Substitutions in a nanobody directed at a YlbF family regulator

The target was a YlbF family regulator from Bacteroidota, or possibly one domain of it: MDLNFEDLIEGLSSILKNELEEGKEDVKTYARYIIEKRKQRLEQLAELYTRGFITKEELESELADEEKVIEAHLLSMQVMAKASIQQAANASIQFITDYLLKLL

The starting nanobody, numbered sequentially along its chain, was: QVQLVESGGGLVQAGGSLRLSCGASGTISSFNSVGWYRQASGKQRELVASIYNNGYTLYADSVKGRFTISRDNAKNTVYLQMNSLKPEDTAVYYCKARPAGGPLLDGYWGQGTQVTVSS

The two are predicted to dock like this:
């Protein structure tokens, strides 16, 4: 499966603008960092699902584990959240999950 | 506790249009996202479209350009405008709302509304 990473970065940037306070970096920079760090894993999961090696439920479970990884990335970038870093990570993974599911 | 009720389904000829509504008993704008899913007989439920609390939208490739998801916060309702309907769009359509900050797999489902597109 060929993921459109630029499209994914744009969508995630839109989601993160709703979750993060204005800071020194453009929110798209944070979105790009997250996607670049996770892209190999996202490609692997998408491939496993589309080839039938994992179920939709297994895919969603694996993506749920990615929420904590995304939270760690946000913390490492010292972003300022409007509500919480956990909520920003949650919104990010919900969007990424929908993005992968829409391709199938 | 939130309840979602779908309406607007029915029988329509190919090429026709329908507008589905998803009304909520709670405040729908408090959810991170509301999505429409569909399940054809004998198939898995699939994502059709999602709308997020900031207005961003996603569409399944199979419906992009034909379906439009929208939200009216004053009416506490999410809509799915379905144009240029095809027989393969025949399914039970469900709405699902996901709370902000909640577990990824959680959400509230409606009971569904049948859409049947005749050739």
């Amino acid at each position: 499966m060929d993921l459109n990473f630029e499209d994914l970065i744009e969508g995630l940037s839109s989601i993160l603008k709703n979750e993060l306070e204005e800071g020194k970096e453009d929110v798209k920079t944070y979105a790009r960092y997250i996607i670049e760090k996770r892209k190999q894993r996202l490609e692997q999961l998408a491939e496993l699902y589309t080839r039938g090696f994992i179920t939709k439920e297994e895919l969603e479970s694996e993506l749920a584990d990615e929420e904590k990884v995304i939270e760690a990335h946000l913390l490492s970038m010292q972003v300022m959240a409007k509500a919480s870093i956990q909520q920003a990570a949650n919104a990010s993974i919900q969007f990424i999950t929908d993005y992968l599911l829409k391709l199938l | 506790q939130v309840q979602l009720v779908e309406s607007g389904g029915g029988l329509v000829q190919a090429g026709g249009s329908l507008r589905l509504s998803c009304g909520a008993s709670g405040t729908i704008s408090s959810f991170n996202s509301v999505g429409w899913y569909r399940q054809a007989s004998g198939k898995q439920r699939e994502l059709v479209a999602s709308i997020y609390n900031n207005g961003y939208t996603l569409y399944a490739d199979s419906v992009k350009g034909r379906f439009t998801i929208s939200r009216d916060n004053a009416k506490n309702t999410v809509y799915l405008q379905m144009n240029s309907l095809k027989p393969e769009d025949t399914a039970v359509y469900y709405c699902k709302a996901r709370p902000a900050g909640g577990p990824l797999l959680d959400g509230y489902w409606g009971q569904g509304t049948q859409v049947t597109v005749s050739s």

All structures and changes in binding were computed from modelled interfaces, and none was measured.

In the first round, the Tyr56→Arg, Leu104→Asp variant was predicted to bind far worse than the starting design, which remained the incumbent. Tyr56, in CDR2, had packed against the target's Gly11, Ser14 and Phe95, and Leu104, in CDR3, against its Leu63, Ala64, Ile93 and Gln94. The variant could not be placed reliably, perhaps because both substitutions brought charge to largely nonpolar surfaces.

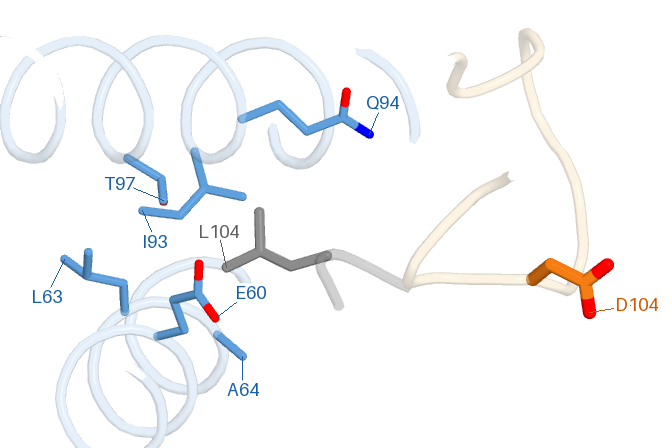
Leu104→Asp laid onto the earlier pose near target Leu63, Ala64 and Ile93, with the old side chain gray, the new one orange and target residues blue. Dashes in these pictures mark polar contacts in a single prediction; only those that persist from model to model count as bonds in the text.

Asn32→Ser, Ser33→Thr and Arg98→Leu were together expected to weaken binding greatly. The target's Gln94 had hydrogen-bonded to Asn32 of CDR1, grazed Ser33 and packed against Arg98 of CDR3, which also formed a salt bridge with target Asp98. No dependable pose emerged, possibly because several contacts around Gln94 were disturbed at once.

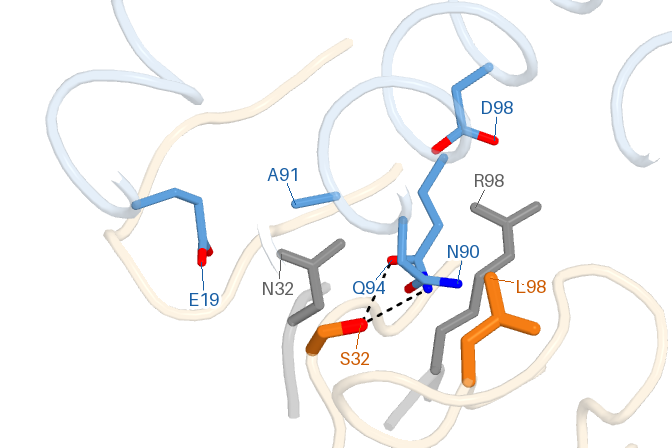
Asn32→Ser and Arg98→Leu near target Gln94 and Asp98.

With Asn32→Tyr, Tyr52→Gly and Leu58→Phe, predicted recognition was far poorer than in the incumbent. In CDR2, Tyr52 had covered the target's Ile15 and Phe95 and hydrogen-bonded to its Asp98, while Leu58 lay against its Phe95, Asp98, Tyr99 and Lys102. Glycine could supply neither ring nor hydroxyl, but without a credible pose the loss could not be assigned to one substitution.

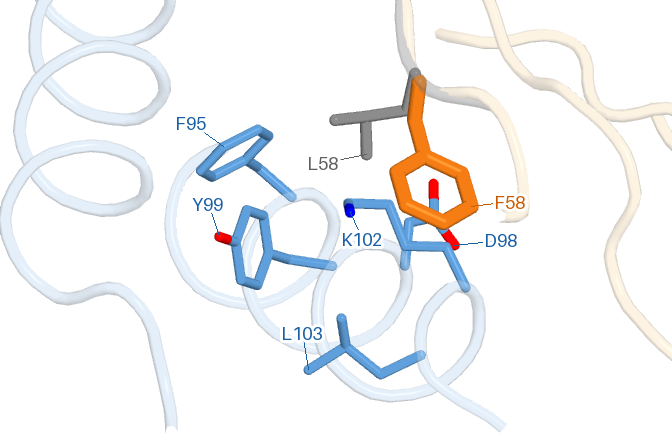
Leu58→Phe laid onto the earlier pose near target Phe95, Tyr99 and Lys102.

For Tyr52→Arg, Tyr56→Gln and Leu104→Phe, the prediction was a large loss of affinity. Both tyrosines that had packed on target Phe95 gave way to flexible polar side chains, and a rigid ring replaced the leucine beside target Leu63 and Ile93. Either change might have spoiled the fit, and the binding geometry was left uncertain.

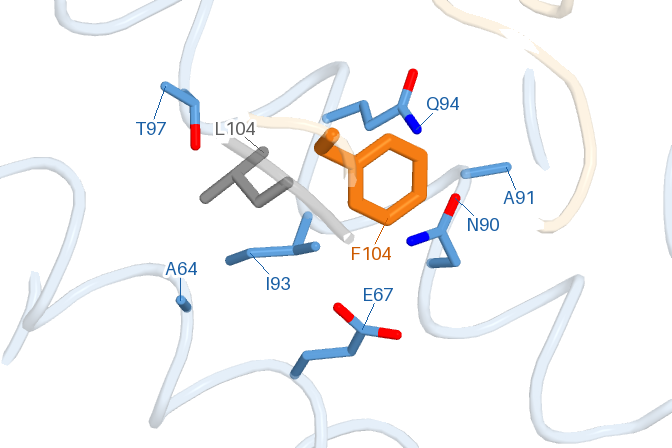
Leu104→Phe laid onto the earlier pose near target Ala64, Ile93 and Gln94.

The pair Leu58→Ala and Gly102→Ala fell far short of the incumbent in the model. Alanine was probably too short to fill the space Leu58 had occupied between target Phe95 and Lys102. Gly102, in CDR3, had bonded to target Asn90 through its backbone, an interaction alanine could in principle retain, but no trustworthy complex was obtained to show this.

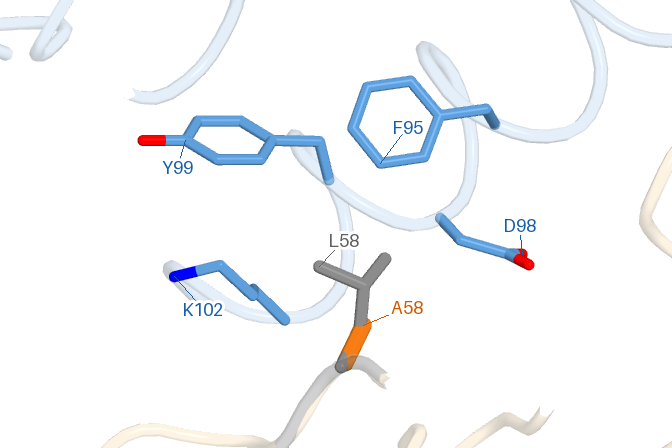
Leu58→Ala laid onto the earlier pose near target Phe95, Asp98, Tyr99 and Lys102.

According to the prediction, Asn32→Thr with Arg98→Asp made the binder much worse at holding the target. Both original residues had contacted target Gln94, and the charge reversal replaced a salt bridge to target Asp98 with a potentially repulsive pair of carboxylates. The variant had no well-defined placement.

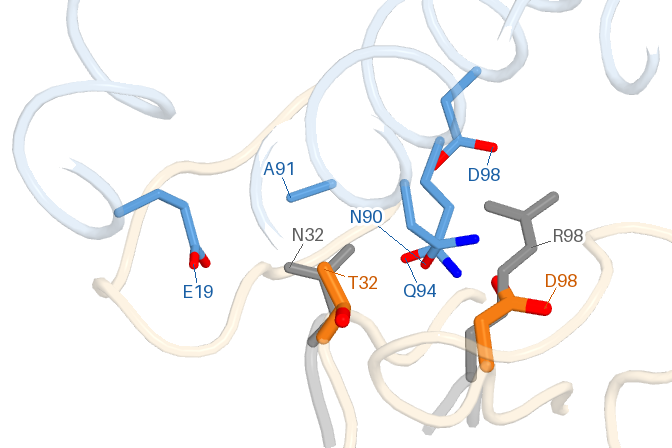
Asn32→Thr and Arg98→Asp near target Gln94 and Asp98.

The Tyr56→Phe, Arg98→Asp, Leu105→Asn variant was likewise predicted to bind far worse. It gave no reliable pose, and the repeated charge reversal was a plausible cause. However, it also lacked the hydroxyl of Tyr56 and the CDR3 leucine that had rested on target Glu60, so the conservative ring exchange could not be judged alone.

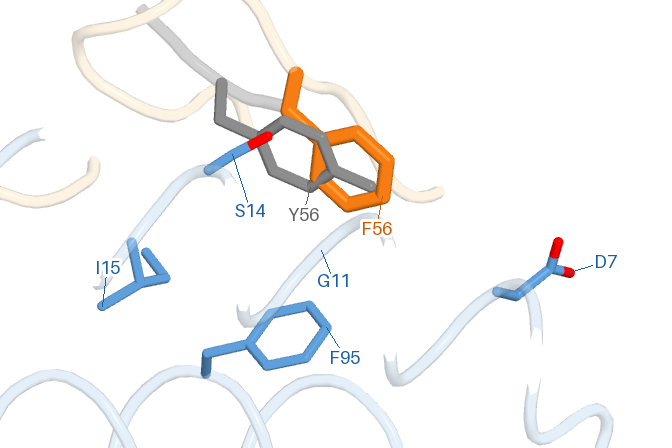
Tyr56→Phe near target Gly11, Ser14 and Phe95.

Ala100→Val, Gly101→Asn and Gly102→Ala, all in CDR3, were expected to improve binding greatly, and this variant became the incumbent. Val100 packed on target Gln87, which alanine had only brushed. Asn101 kept the backbone hydrogen bond to target Asn90, while also bonding to Gln86 and packing on Gln87. The backbone of Ala102 now bonded to target Gln94 as well as Asn90, and Leu104 gained contact with target Thr97. An amide suited this amide-rich surface, and replacing the glycines may have stiffened the loop, although no substitution was tested alone.

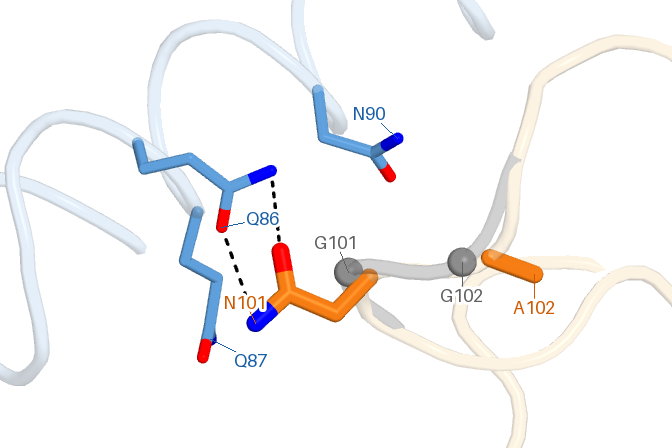
Gly101→Asn and Gly102→Ala near target Gln86, Gln87 and Asn90.

In the Ser50→Arg, Leu104→His variant, computed recognition was far poorer than in the new incumbent. Arg50, in CDR2, formed a salt bridge with target Asp98, which serine had scarcely reached in that design. His104, however, held none of the leucine's contacts steadily. Although Leu105 picked up target Gln94 and Thr97, Ala102 lost its bond to Gln94, and framework residues Arg45 and Leu47 lost target Lys56 and Lys102, respectively. The added ion pair apparently could not offset these losses.

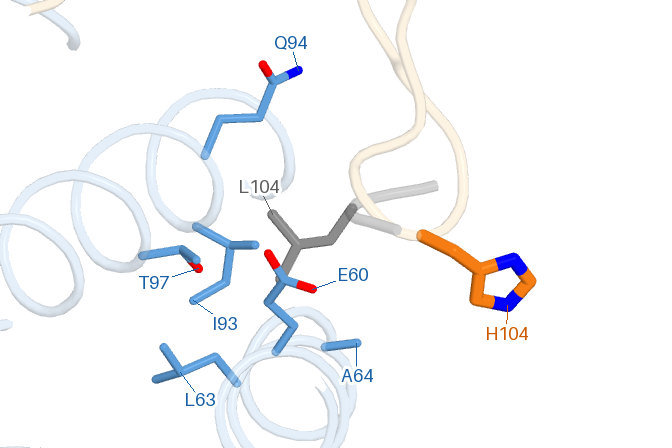
Leu104→His near target Leu63, Ala64, Ile93 and Thr97.

The predicted outcome of Tyr56→Thr with Leu58→Lys was a steep loss of affinity. Both original side chains had packed on target Phe95. Threonine offered less surface, and lysine would have brought positive charge close to target Lys102, either of which might explain why no convincing complex formed.

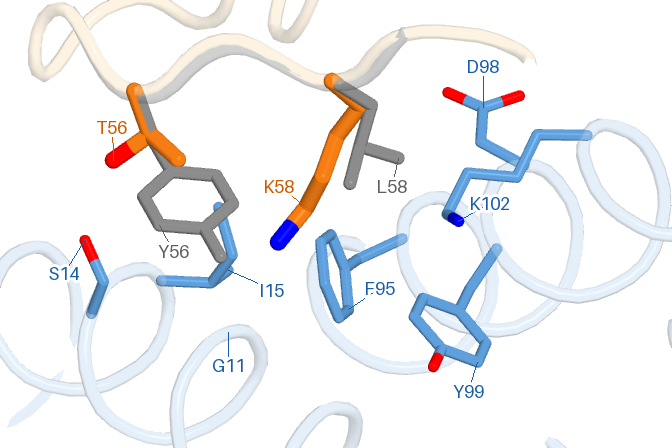
Tyr56→Thr and Leu58→Lys laid onto the earlier pose near target Ser14, Phe95 and Lys102.

Asn32→Tyr with Arg98→His outperformed the incumbent in the model and replaced it. Tyr32 gave up the asparagine's hydrogen bond to target Gln94 but still packed there, while reaching target Ile15 and Ala91 and bonding to the Ala91 backbone. His98 hydrogen-bonded to Gln94 but lacked the salt bridge to target Asp98. In the framework, Tyr37 and Gln44 took over contact with target Lys56 from Arg45. Tyr32 had also appeared in the third round, so that loss probably reflected its companions or the earlier CDR3.

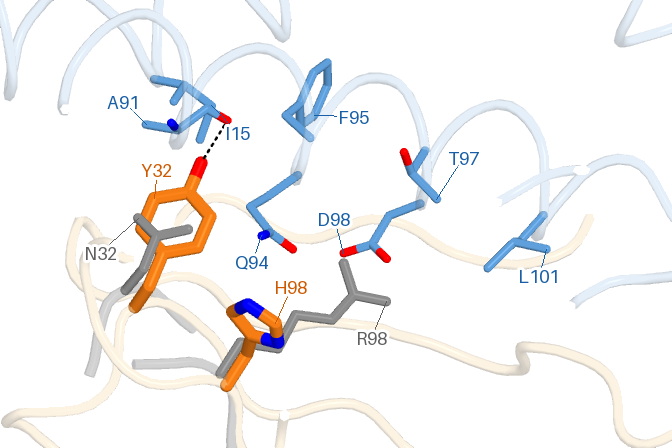
Asn32→Tyr and Arg98→His near target Ile15, Ala91, Gln94 and Asp98.

According to the prediction, His98→Arg with Leu105→Arg made the binder better at holding the target, and both were carried forward. Arg98 restored the salt bridge to target Asp98 while keeping a hydrogen bond to Gln94, although Tyr52 stopped packing on Asp98. Arg105 packed on target Glu60 as leucine had. Its charge may have suited that acidic neighbour, but no salt bridge appeared there.

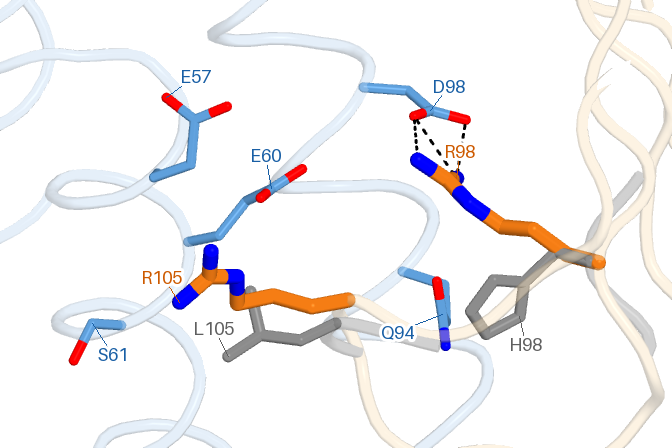
His98→Arg and Leu105→Arg near target Glu60, Gln94 and Asp98.

The Leu58→Ile, Asn101→Gly variant was predicted to bind far worse than this incumbent. Ile58 did not sustain the leucine's packing around target Phe95, and Gly101 lost the asparagine's hold on target Gln86, Gln87 and Asn90. The binder shifted, with Tyr32 losing its Ala91 hydrogen bond and Gln94 packing, and Tyr37 leaving target Lys56. Isoleucine's different branching and a looser CDR3 may both have contributed.

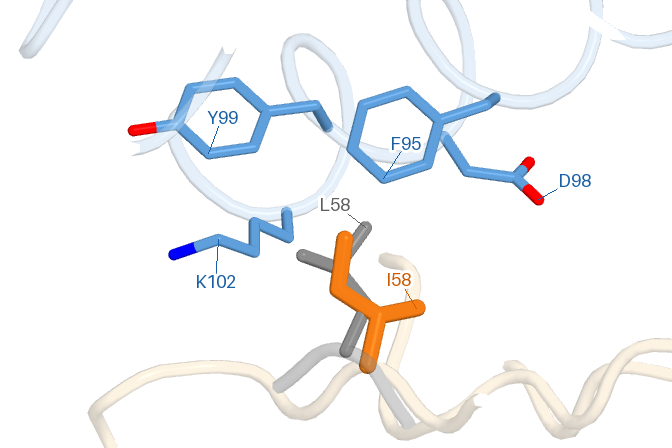
Leu58→Ile near target Phe95, Asp98, Tyr99 and Lys102.

Tyr52→Asn with Leu58→Tyr was expected to weaken binding sharply. Asparagine could not reproduce the ring's coverage of target Ile15 and Phe95, and tyrosine may have been too bulky for the leucine's site. These remained inferences, since the model settled on no reliable arrangement.

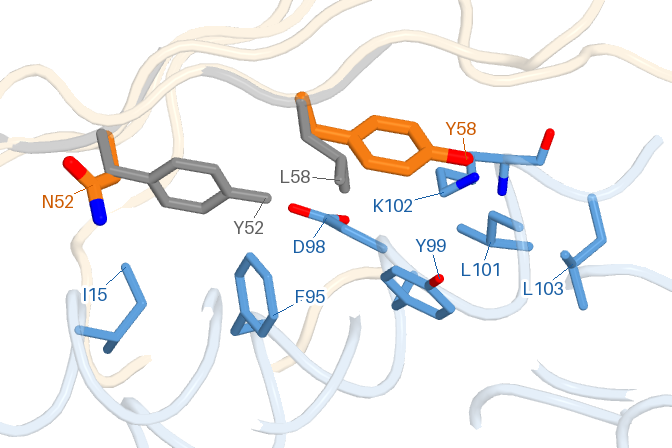
Tyr52→Asn and Leu58→Tyr laid onto the earlier pose near target Ile15, Phe95 and Tyr99.

With Tyr56→Arg and Arg98→Gly, predicted recognition was again far poorer than in the incumbent. The pair removed the ring lying against target Gly11, Ser14 and Phe95, along with the side chain linking target Gln94 and Asp98. The variant could not be positioned with confidence, leaving their separate effects unresolved.

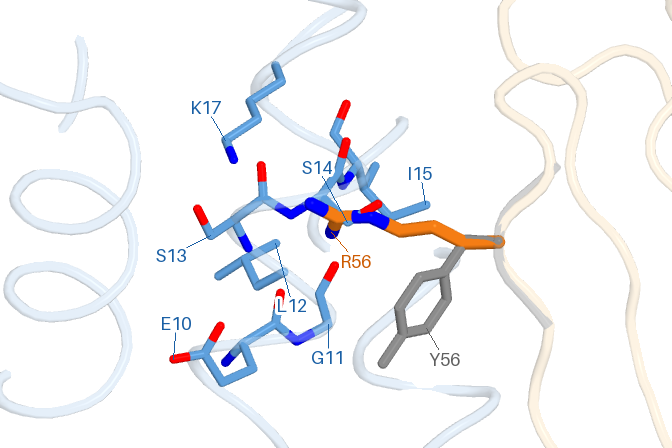
Tyr56→Arg laid onto the earlier pose near target Glu10, Gly11 and Ser14.

For Tyr32→Ile, Asn53→Trp and Arg105→Tyr, the computed result was a large loss of affinity. Ile32 still packed on target Ala91 but lost the backbone bond and the Gln94 contact. Trp53, in CDR2, exchanged a hydrogen bond to target Asn18 for packing on Ile15 and Asn18, and Tyr105 hardly met target Glu60. Asn101 gained a backbone bond to target Asn90, but hydrogen bonds from Gln44, Arg98 and Asn101 to target Lys56, Gln94 and Gln86, respectively, disappeared. The new packing seemed a poor exchange for these polar contacts.

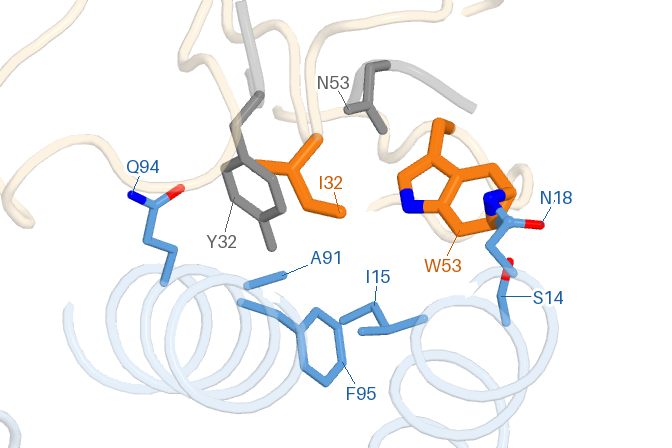
Tyr32→Ile and Asn53→Trp near target Ile15, Asn18, Ala91 and Gln94.

The best design was therefore that of the twelfth round, carrying Asn32→Tyr, Ala100→Val, Gly101→Asn, Gly102→Ala and Leu105→Arg. It had a confidently modelled interface and was predicted to bind far better than the starting nanobody: QVQLVESGGGLVQAGGSLRLSCGASGTISSFYSVGWYRQASGKQRELVASIYNNGYTLYADSVKGRFTISRDNAKNTVYLQMNSLKPEDTAVYYCKARPVNAPLRDGYWGQGTQVTVSS

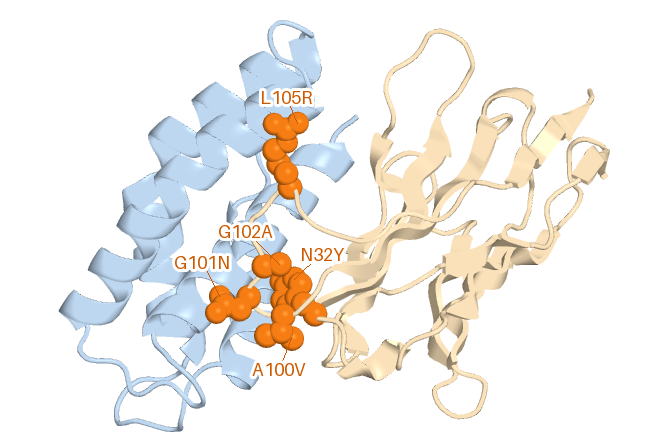
The final complex, with the target pale blue, the binder pale orange and side chains differing from the start as orange spheres.

The predictions favored keeping the binder's Tyr52, Tyr56 and Leu58 around target Phe95, and Leu104 against target Leu63, Ala64 and Ile93. Every variant altering one of these fared far worse, even with similar side chains, although each carried other substitutions too. Around this core, they favored a hydrogen-bonding aromatic at binder position 32 near target Ala91, a cation at 98 facing target Asp98, and Val100, Asn101 and Ala102 along the target's Gln86 to Gln94 stretch. Arg105 beside target Glu60, Asn53 and Asn54 near target Asn18, and framework contacts with target Lys56 and Lys102 completed the modelled interface. The predictions argued against charge or lost bulk in the core, an acid at binder position 98, and trading established hydrogen bonds for larger nonpolar side chains.